# Mutations in a minibinder designed against bacterial ferredoxin-1

The starting design was a 72-residue helical minibinder modelled against bacterial ferredoxin-1, with its first two helices and part of its third lying on a largely nonpolar surface of the target.

Target sequence: MMSTCTQAPGVITPVIDRNRCDGKADCVDVCPYNVFELGILPPEQRAGLKLMAQVKGTLNGWKQSFTVHAEACQACGLCVATCPEKAIRLTRA

Starting design: PPPDEIVAARLEALLRAKAGSSMAEDRMAEVLEFMSDRHLDILDEFIKRNPEYANSPIGRKLREVRRRRRSQ

In silico complex, binder last:
Amino acid sequence: MMSTCTQAPGVITPVIDRNRCDGKADCVDVCPYNVFELGILPPEQRAGLKLMAQVKGTLNGWKQSFTVHAEACQACGLCVATCPEKAIRLTRA
Amino acid sequence: PPPDEIVAARLEALLRAKAGSSMAEDRMAEVLEFMSDRHLDILDEFIKRNPEYANSPIGRKLREVRRRRRSQ
Repeated sequence: MMSTCTQAPGVITPVIDRNRCDGKADCVDVCPYNVFELGILPPEQRAGLKLMAQVKGTLNGWKQSFTVHAEACQACGLCVATCPEKAIRLTRA
Repeated sequence: PPPDEIVAARLEALLRAKAGSSMAEDRMAEVLEFMSDRHLDILDEFIKRNPEYANSPIGRKLREVRRRRRSQ
């Protein structure tokens, strides 16, 4: 039986929508491969957010999730399905 | 420790928590398109142990994705 592994030459990695993410730790907690960590959105990236996202960032201290070990992703999908803000999608890197 | 058991337990917990939500099912269906065959196998085993999910939106999408990959 030949494996049909679909991990193409590019790695499938999660991408975080900064307008939706509000720094809940659900993706950090669920990911078995430790792809994510919570952090603070750099000030230079704040002004580009939509108004509602800037309001949320101001209120919660600009907390966001970051893909600090994107290479460890195995495309299991847990982060996409668990995120309450629907901020995460998978893409080919 | 092998991450497959952890992934299986978390997938099972997530599927039980999201049962009956059509919006959550659609997001999970998109994920199935990206999941590796290894993780799809884990989900297949879950469905075998829990046949009430076989005709759920996730179960139907899983069979569709597996069928398409076999024909490619």

All structures and binding outcomes described here were computed, and none came from an assay. Target residues are always labelled as such, and all others belong to the binder.

On helix 1, V7 rested against target P32 and Y33, L11 against target L78, and L14 against target A81 and T82. R10 lay along target V30 and L78 and donated a hydrogen bond to the backbone of target V30. On helix 2, M23 and R27 met target K86, V31 met target V80, and F34 covered target I12 and L90. M35, in the following loop, touched target C76. H39, on helix 3, hydrogen-bonded to target Y33 and sat against target Q74 and C76. Each variant was made from, and compared with, the best design so far, called the incumbent.

(1) R10->I with L14->Q was of interest because it was predicted to impair binding. Isoleucine cannot make the side-chain hydrogen bond that R10 gave to the backbone of target V30, and glutamine put a polar amide where leucine had met target A81 and T82. Either could have contributed, but the variant could not be placed reliably on the target. Neither mutation was kept.

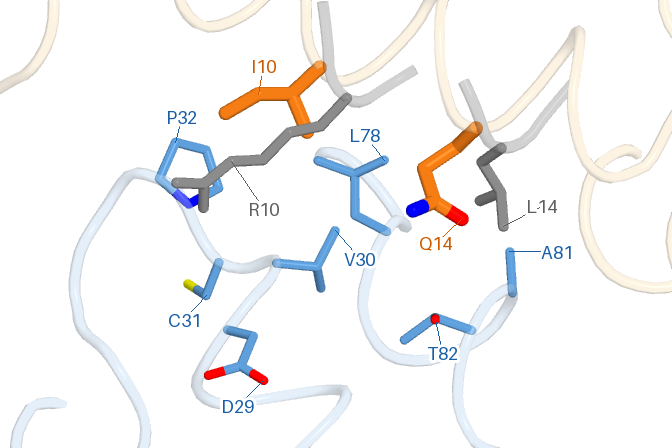
R10->I and L14->Q near target V30, L78, A81 and T82, with old side chains in gray, new ones in orange and target residues in blue. Here and below, any dashes link polar atoms that lie close in one sampled model; the text counts only contacts that most of the models share.

(2) The variant carrying M23->E and F34->S was predicted to bind far more loosely than the incumbent. Its binding geometry was uncertain. Glutamate could in principle pair with target K86, whereas the small, polar serine could hardly replace a phenyl ring on the strand residues I12 and L90 of the target. Chemistry therefore pointed to F34->S, although the pair did not separate the effects. Both were discarded.

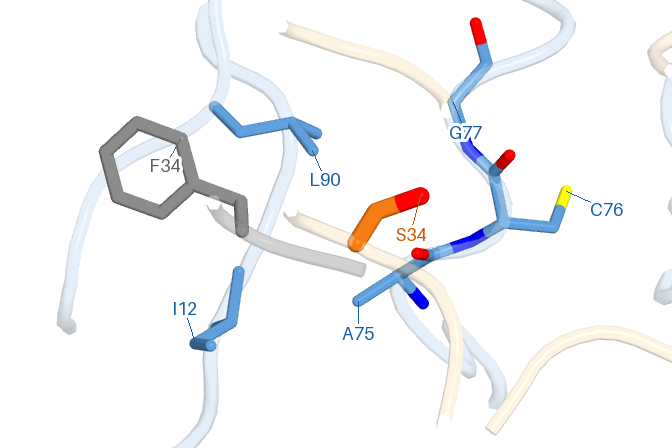
F34->S near target I12 and L90, with the variant laid onto the earlier design's pose.

(3) F34->A and M35->L were examined together, and predicted binding was greatly diminished. Alanine kept position 34 nonpolar but was probably too short to reach target I12 and L90, while leucine put a branched side chain where flexible methionine had touched target C76. No dependable model of the complex emerged to show which mattered more, and the incumbent stood.

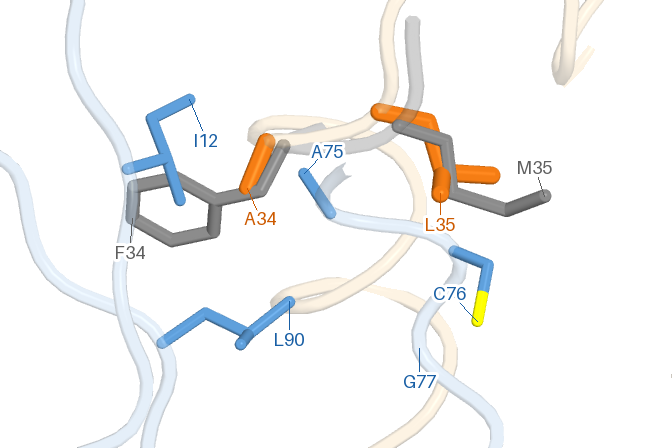
F34->A and M35->L near target I12, C76 and L90.

(4) With R10->M, the binder was expected to bind the target far less avidly. This single mutation left no trustworthy bound arrangement and was not kept. Methionine can imitate the aliphatic stem that lay along target V30 and L78, but it has no guanidinium group to donate a hydrogen bond to a backbone carbonyl. The result suggested that a long nonpolar chain was not enough here and that the charged tip mattered.

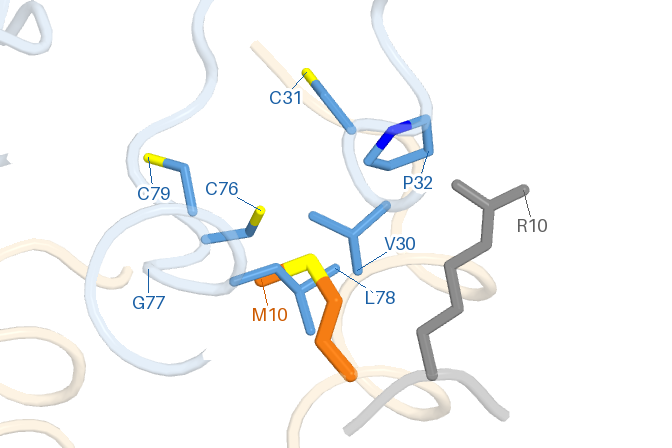
R10->M near target V30, C31 and L78, with the variant laid onto the earlier design's pose.

(5) The mutations were L14->W and H39->A, and the modelled hold on the target was looser. Tryptophan may have been too bulky for the place leucine occupied beside target A81 and T82. Alanine removed the imidazole that had bonded to target Y33 and rested on target Q74 and C76. The new contacts could not be established, so both explanations remained open, and the pair was dropped.

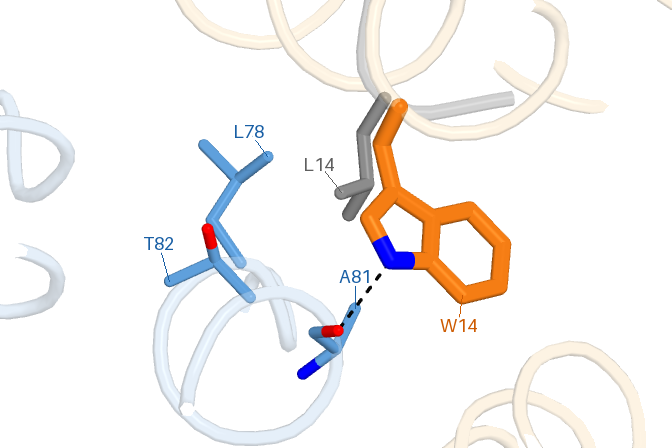
L14->W near target L78, A81 and T82.

(6) Predicted engagement of the target by the M28->R, H39->D variant waned sharply. M28 had only grazed target A81, whereas H39 had been well seated against target Y33, Q74 and C76. Both mutations brought a charge toward uncharged parts of the target, where shedding water would probably be costly. The variant had no well-defined placement and was set aside.

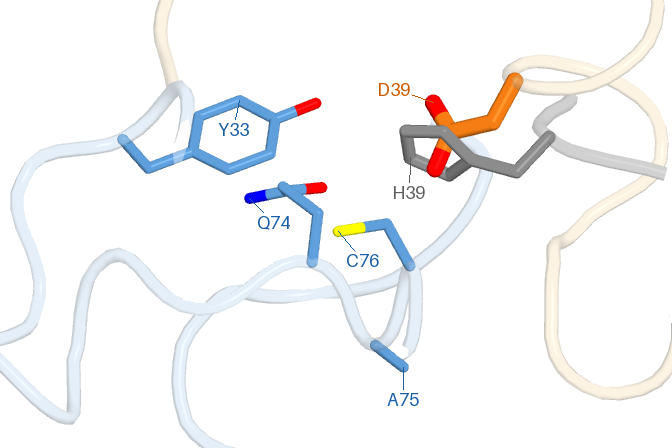
H39->D near target Y33, Q74 and C76.

(7) P3->L with R69->Y was of interest because it left predicted binding about the same. On helix 1, L3 reached target P32 and Y33, where proline had made no lasting contact. On helix 4, Y69 gave up the faint contact between R69 and target T6. Extra packing at the edge of the site apparently added little, unless the two effects cancelled. The starting design remained the incumbent.

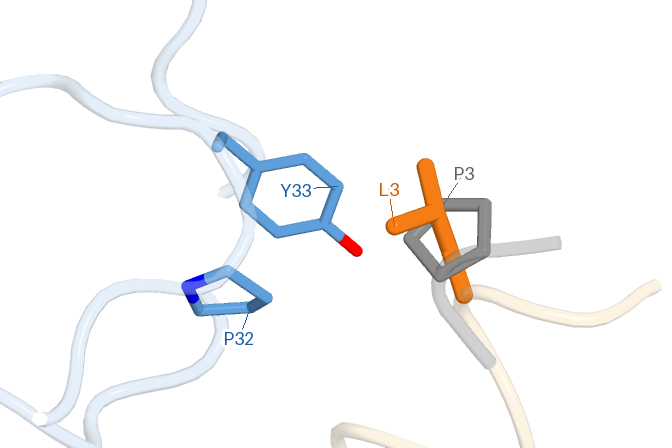
P3->L near target P32 and Y33.

(8) The variant carrying R10->Y and K18->F was predicted to bind far more loosely than the incumbent. K18, in a loop, had no persistent contact with the target, so position 10 was the likelier cause. Tyrosine can donate a hydrogen bond, but its rigid ring may not follow arginine's path to the backbone of target V30. The modelled complex was too uncertain to check this, and neither mutation was retained.

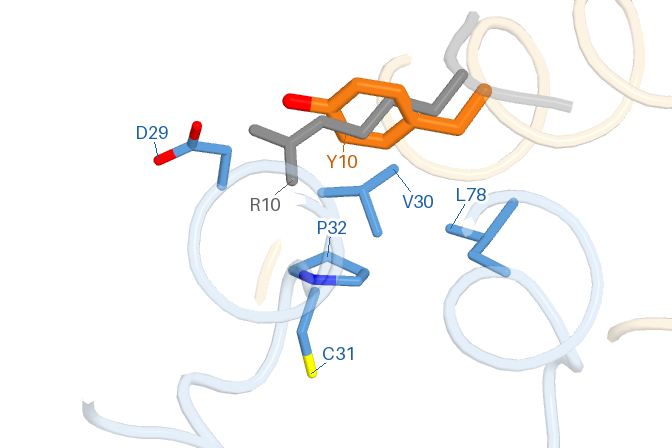
R10->Y near target D29, V30, C31 and L78.

(9) V7->I and H39->A were examined together, and predicted binding was diminished. Isoleucine added only one carbon to the side chain facing target P32 and Y33, while alanine again removed the hydrogen bond to target Y33. The variant's contacts were unresolved, and it was dropped. Its agreement with variant 5 implicated the loss of histidine, although H39 had not been mutated alone.

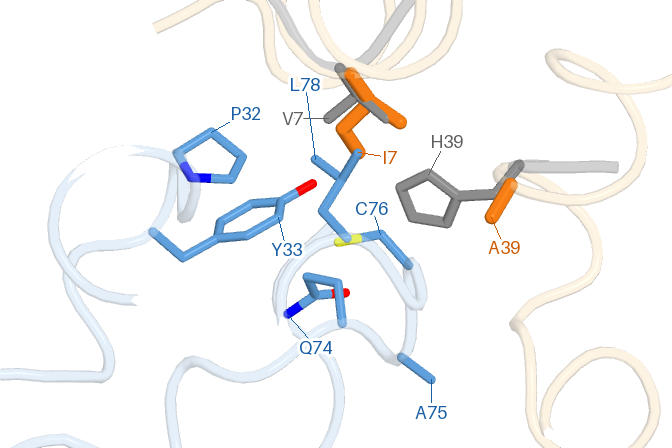
V7->I and H39->A near target P32, Y33, Q74 and C76.

(10) With L11->E and F34->V, the binder was expected to bind far less avidly. Glutamate put a carboxylate where leucine had met the nonpolar target L78. Valine offered target I12 and L90 much less surface than phenylalanine, and it also suits helices less well. Both helices may thus have lost hydrophobic packing, though no reliable complex was obtained. The incumbent was unchanged.

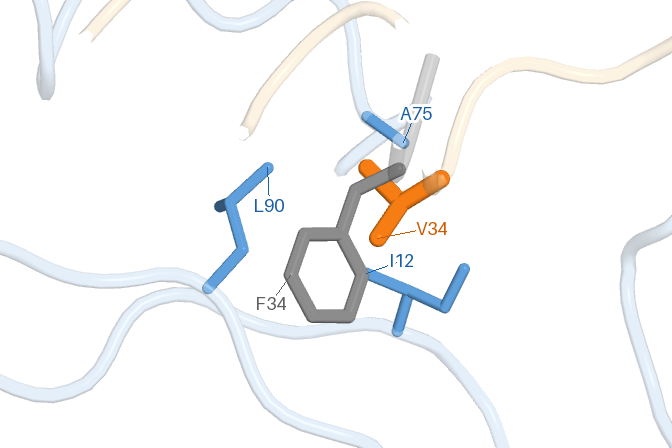
F34->V near target I12, A75 and L90, with the variant laid onto the earlier design's pose.

(11) The mutations were R10->A and M23->Y, and the modelled hold on the target was looser. Alanine removed both the group that bonded to target V30 and most of the stem that lay on target L78, while tyrosine introduced a ring near target K86. With the variant's position in doubt, contacts could not explain why the loss was smaller than for R10->M. The pair was not kept.

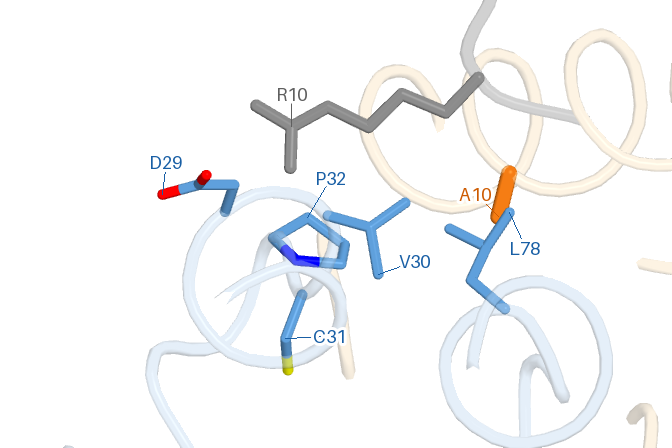
R10->A near target V30, C31 and L78, with the variant laid onto the earlier design's pose.

(12) Predicted engagement of the target by the P3->I, R10->V variant waned sharply. It found no convincing placement and was discarded. P3 had made no stable contact, and leucine had been tolerated there in variant 7. The loss more plausibly came from valine, whose short side chain cannot hydrogen-bond to the backbone of target V30.

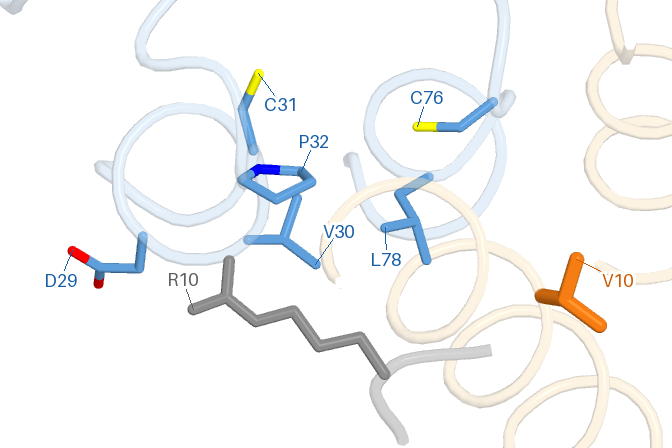
R10->V near target V30, P32 and L78, with the variant laid onto the earlier design's pose.

(13) I6->L with M28->I was of interest because it was predicted to improve binding. On helix 1, L6 settled against target P32, which I6 had only brushed. On helix 2, I28 packed against target G77 and A81, replacing methionine's marginal contact with the latter. Elsewhere, D4 gained a hydrogen bond to target Y33, and V7 reached target C76 and L78. Both helices appeared to sit more snugly, though neither mutation could be credited alone. This variant became the incumbent.

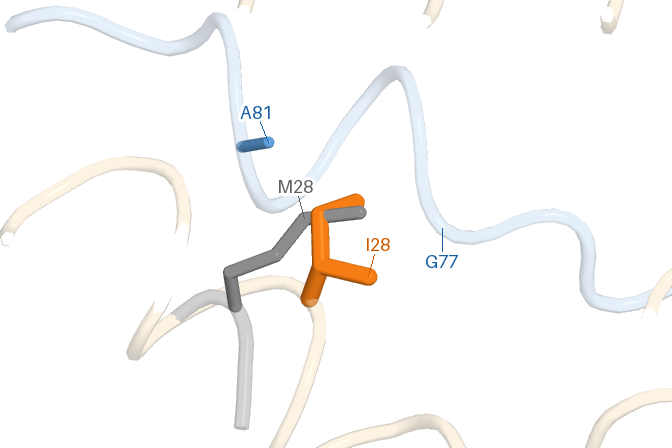
M28->I near target G77 and A81.

(14) The variant carrying M23->E and I28->L was predicted to bind more tightly than the incumbent. E23 kept methionine's contact with target K86 and added a salt bridge to it. L28 stayed on target G77, but both position 28 and R27 lost contact with target A81. The charge pair, leucine's good fit in a helix, or both may have outweighed those losses. The result also strengthened the case that F34->S had caused the loss in variant 2. Both mutations were carried forward.

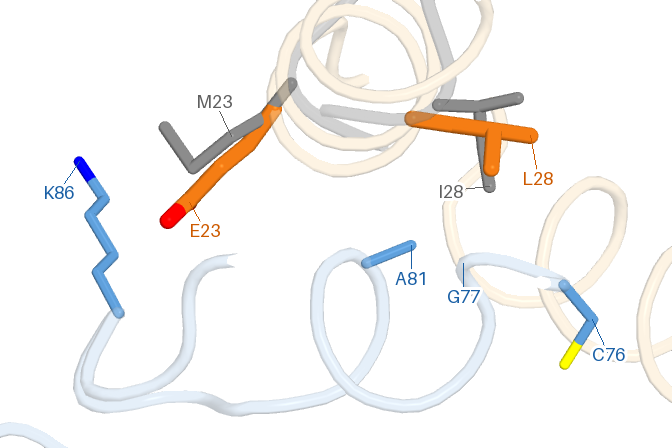
I28->L and M23->E near target G77, A81 and K86.

(15) L6->M and R10->M were examined together, and predicted binding was greatly diminished. In the incumbent, L6 lay on target P32, and R10 hydrogen-bonded to the backbone of target D29, V30 and C31. A methionine side chain could supply none of those bonds, and the variant could not be positioned with confidence. Given variant 4, R10->M was probably sufficient for the loss, leaving the effect of L6->M unknown. The incumbent stood.

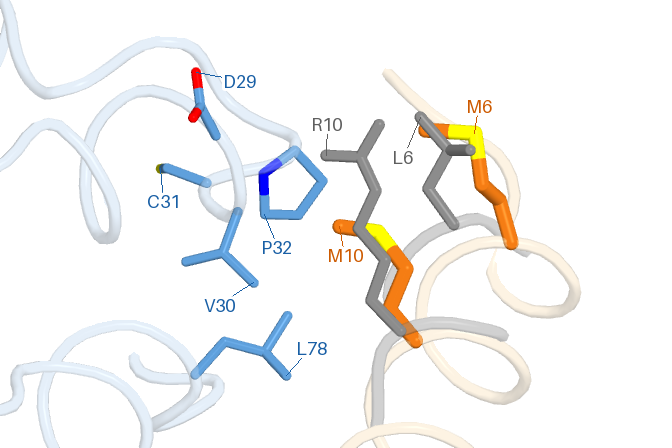
R10->M and L6->M near target D29, V30, C31 and P32.

(16) With S21->G, the binder was expected to bind the target more avidly. Neither residue made a lasting contact with the target from this position, early in helix 2. Nearby, A24 gained contact with target A81 as L14 lost it, and R10 gave up its bond to the backbone of target D29. Glycine's backbone freedom may have let the helix settle differently, but the contacts alone did not explain the gain. The variant became the incumbent.

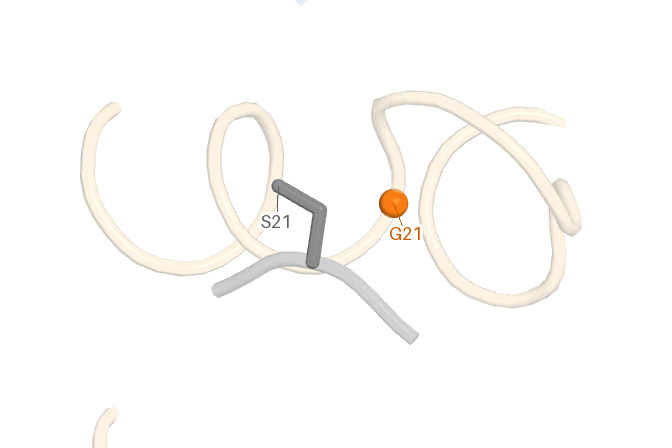
S21->G, with the old binder laid onto the new pose and no target residue close enough to be drawn.

(17) Predicted engagement of the target by the L11->F, L28->S variant waned sharply. Phenylalanine may have crowded target L78, where leucine had fitted, and serine withdrew the nonpolar bulk that had covered target G77. No credible bound structure was available to distinguish these possibilities, and both mutations were rejected.

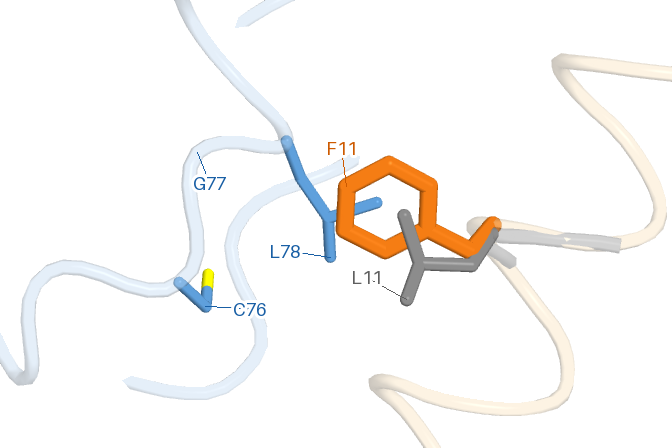
L11->F near target C76, G77 and L78.

The best design overall was variant 16, which differed from the start by I6->L, S21->G, M23->E and M28->L. It was predicted to bind far better than the starting design, and its interface was modelled with confidence.

Final design: PPPDELVAARLEALLRAKAGGSEAEDRLAEVLEFMSDRHLDILDEFIKRNPEYANSPIGRKLREVRRRRRSQ

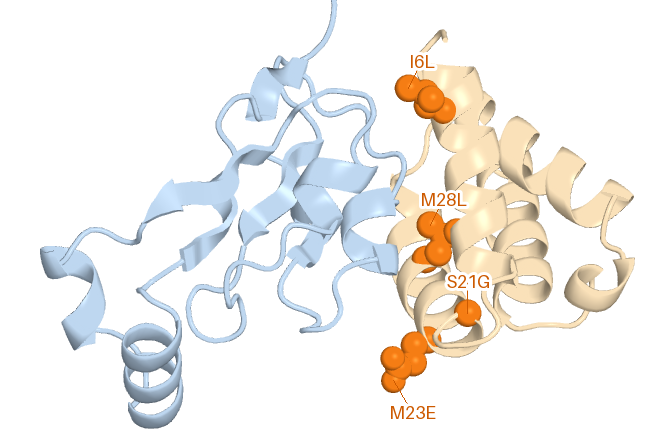
The whole final complex, with the target in pale blue, the binder in pale orange and the side chains that differ from the start as orange spheres.

Against this target, the predictions favored close nonpolar packing anchored by hydrogen bonds. The clearest preference was for arginine at position 10, bonded to the backbone of target V30 and lying on target L78. Phenylalanine was favored at 34, over target I12, L90 and R92, and histidine at 39, against target Y33, Q74 and C76. Every variant that replaced one of these fared worse, although only R10 was changed alone.

Around these anchors, the final model used aliphatic side chains: L6 on target P32, V7 and L11 on target L78, L14 on target T82, A24 on target A81, L28 on target G77, and V31 on target V80 and L90. R27 lay across target V80, A81 and K86. Glycine was favored at 21, apparently indirectly. The case for glutamate at 23 was weaker, since it arrived with another mutation and its salt bridge did not persist in the final model. The predictions argued against nonpolar or aromatic residues at 10, smaller ones at 34, and alanine or aspartate at 39. More tentatively, from paired mutations alone, they disfavored aromatic or polar replacements at 11 and 14, and charged or small polar ones at 28.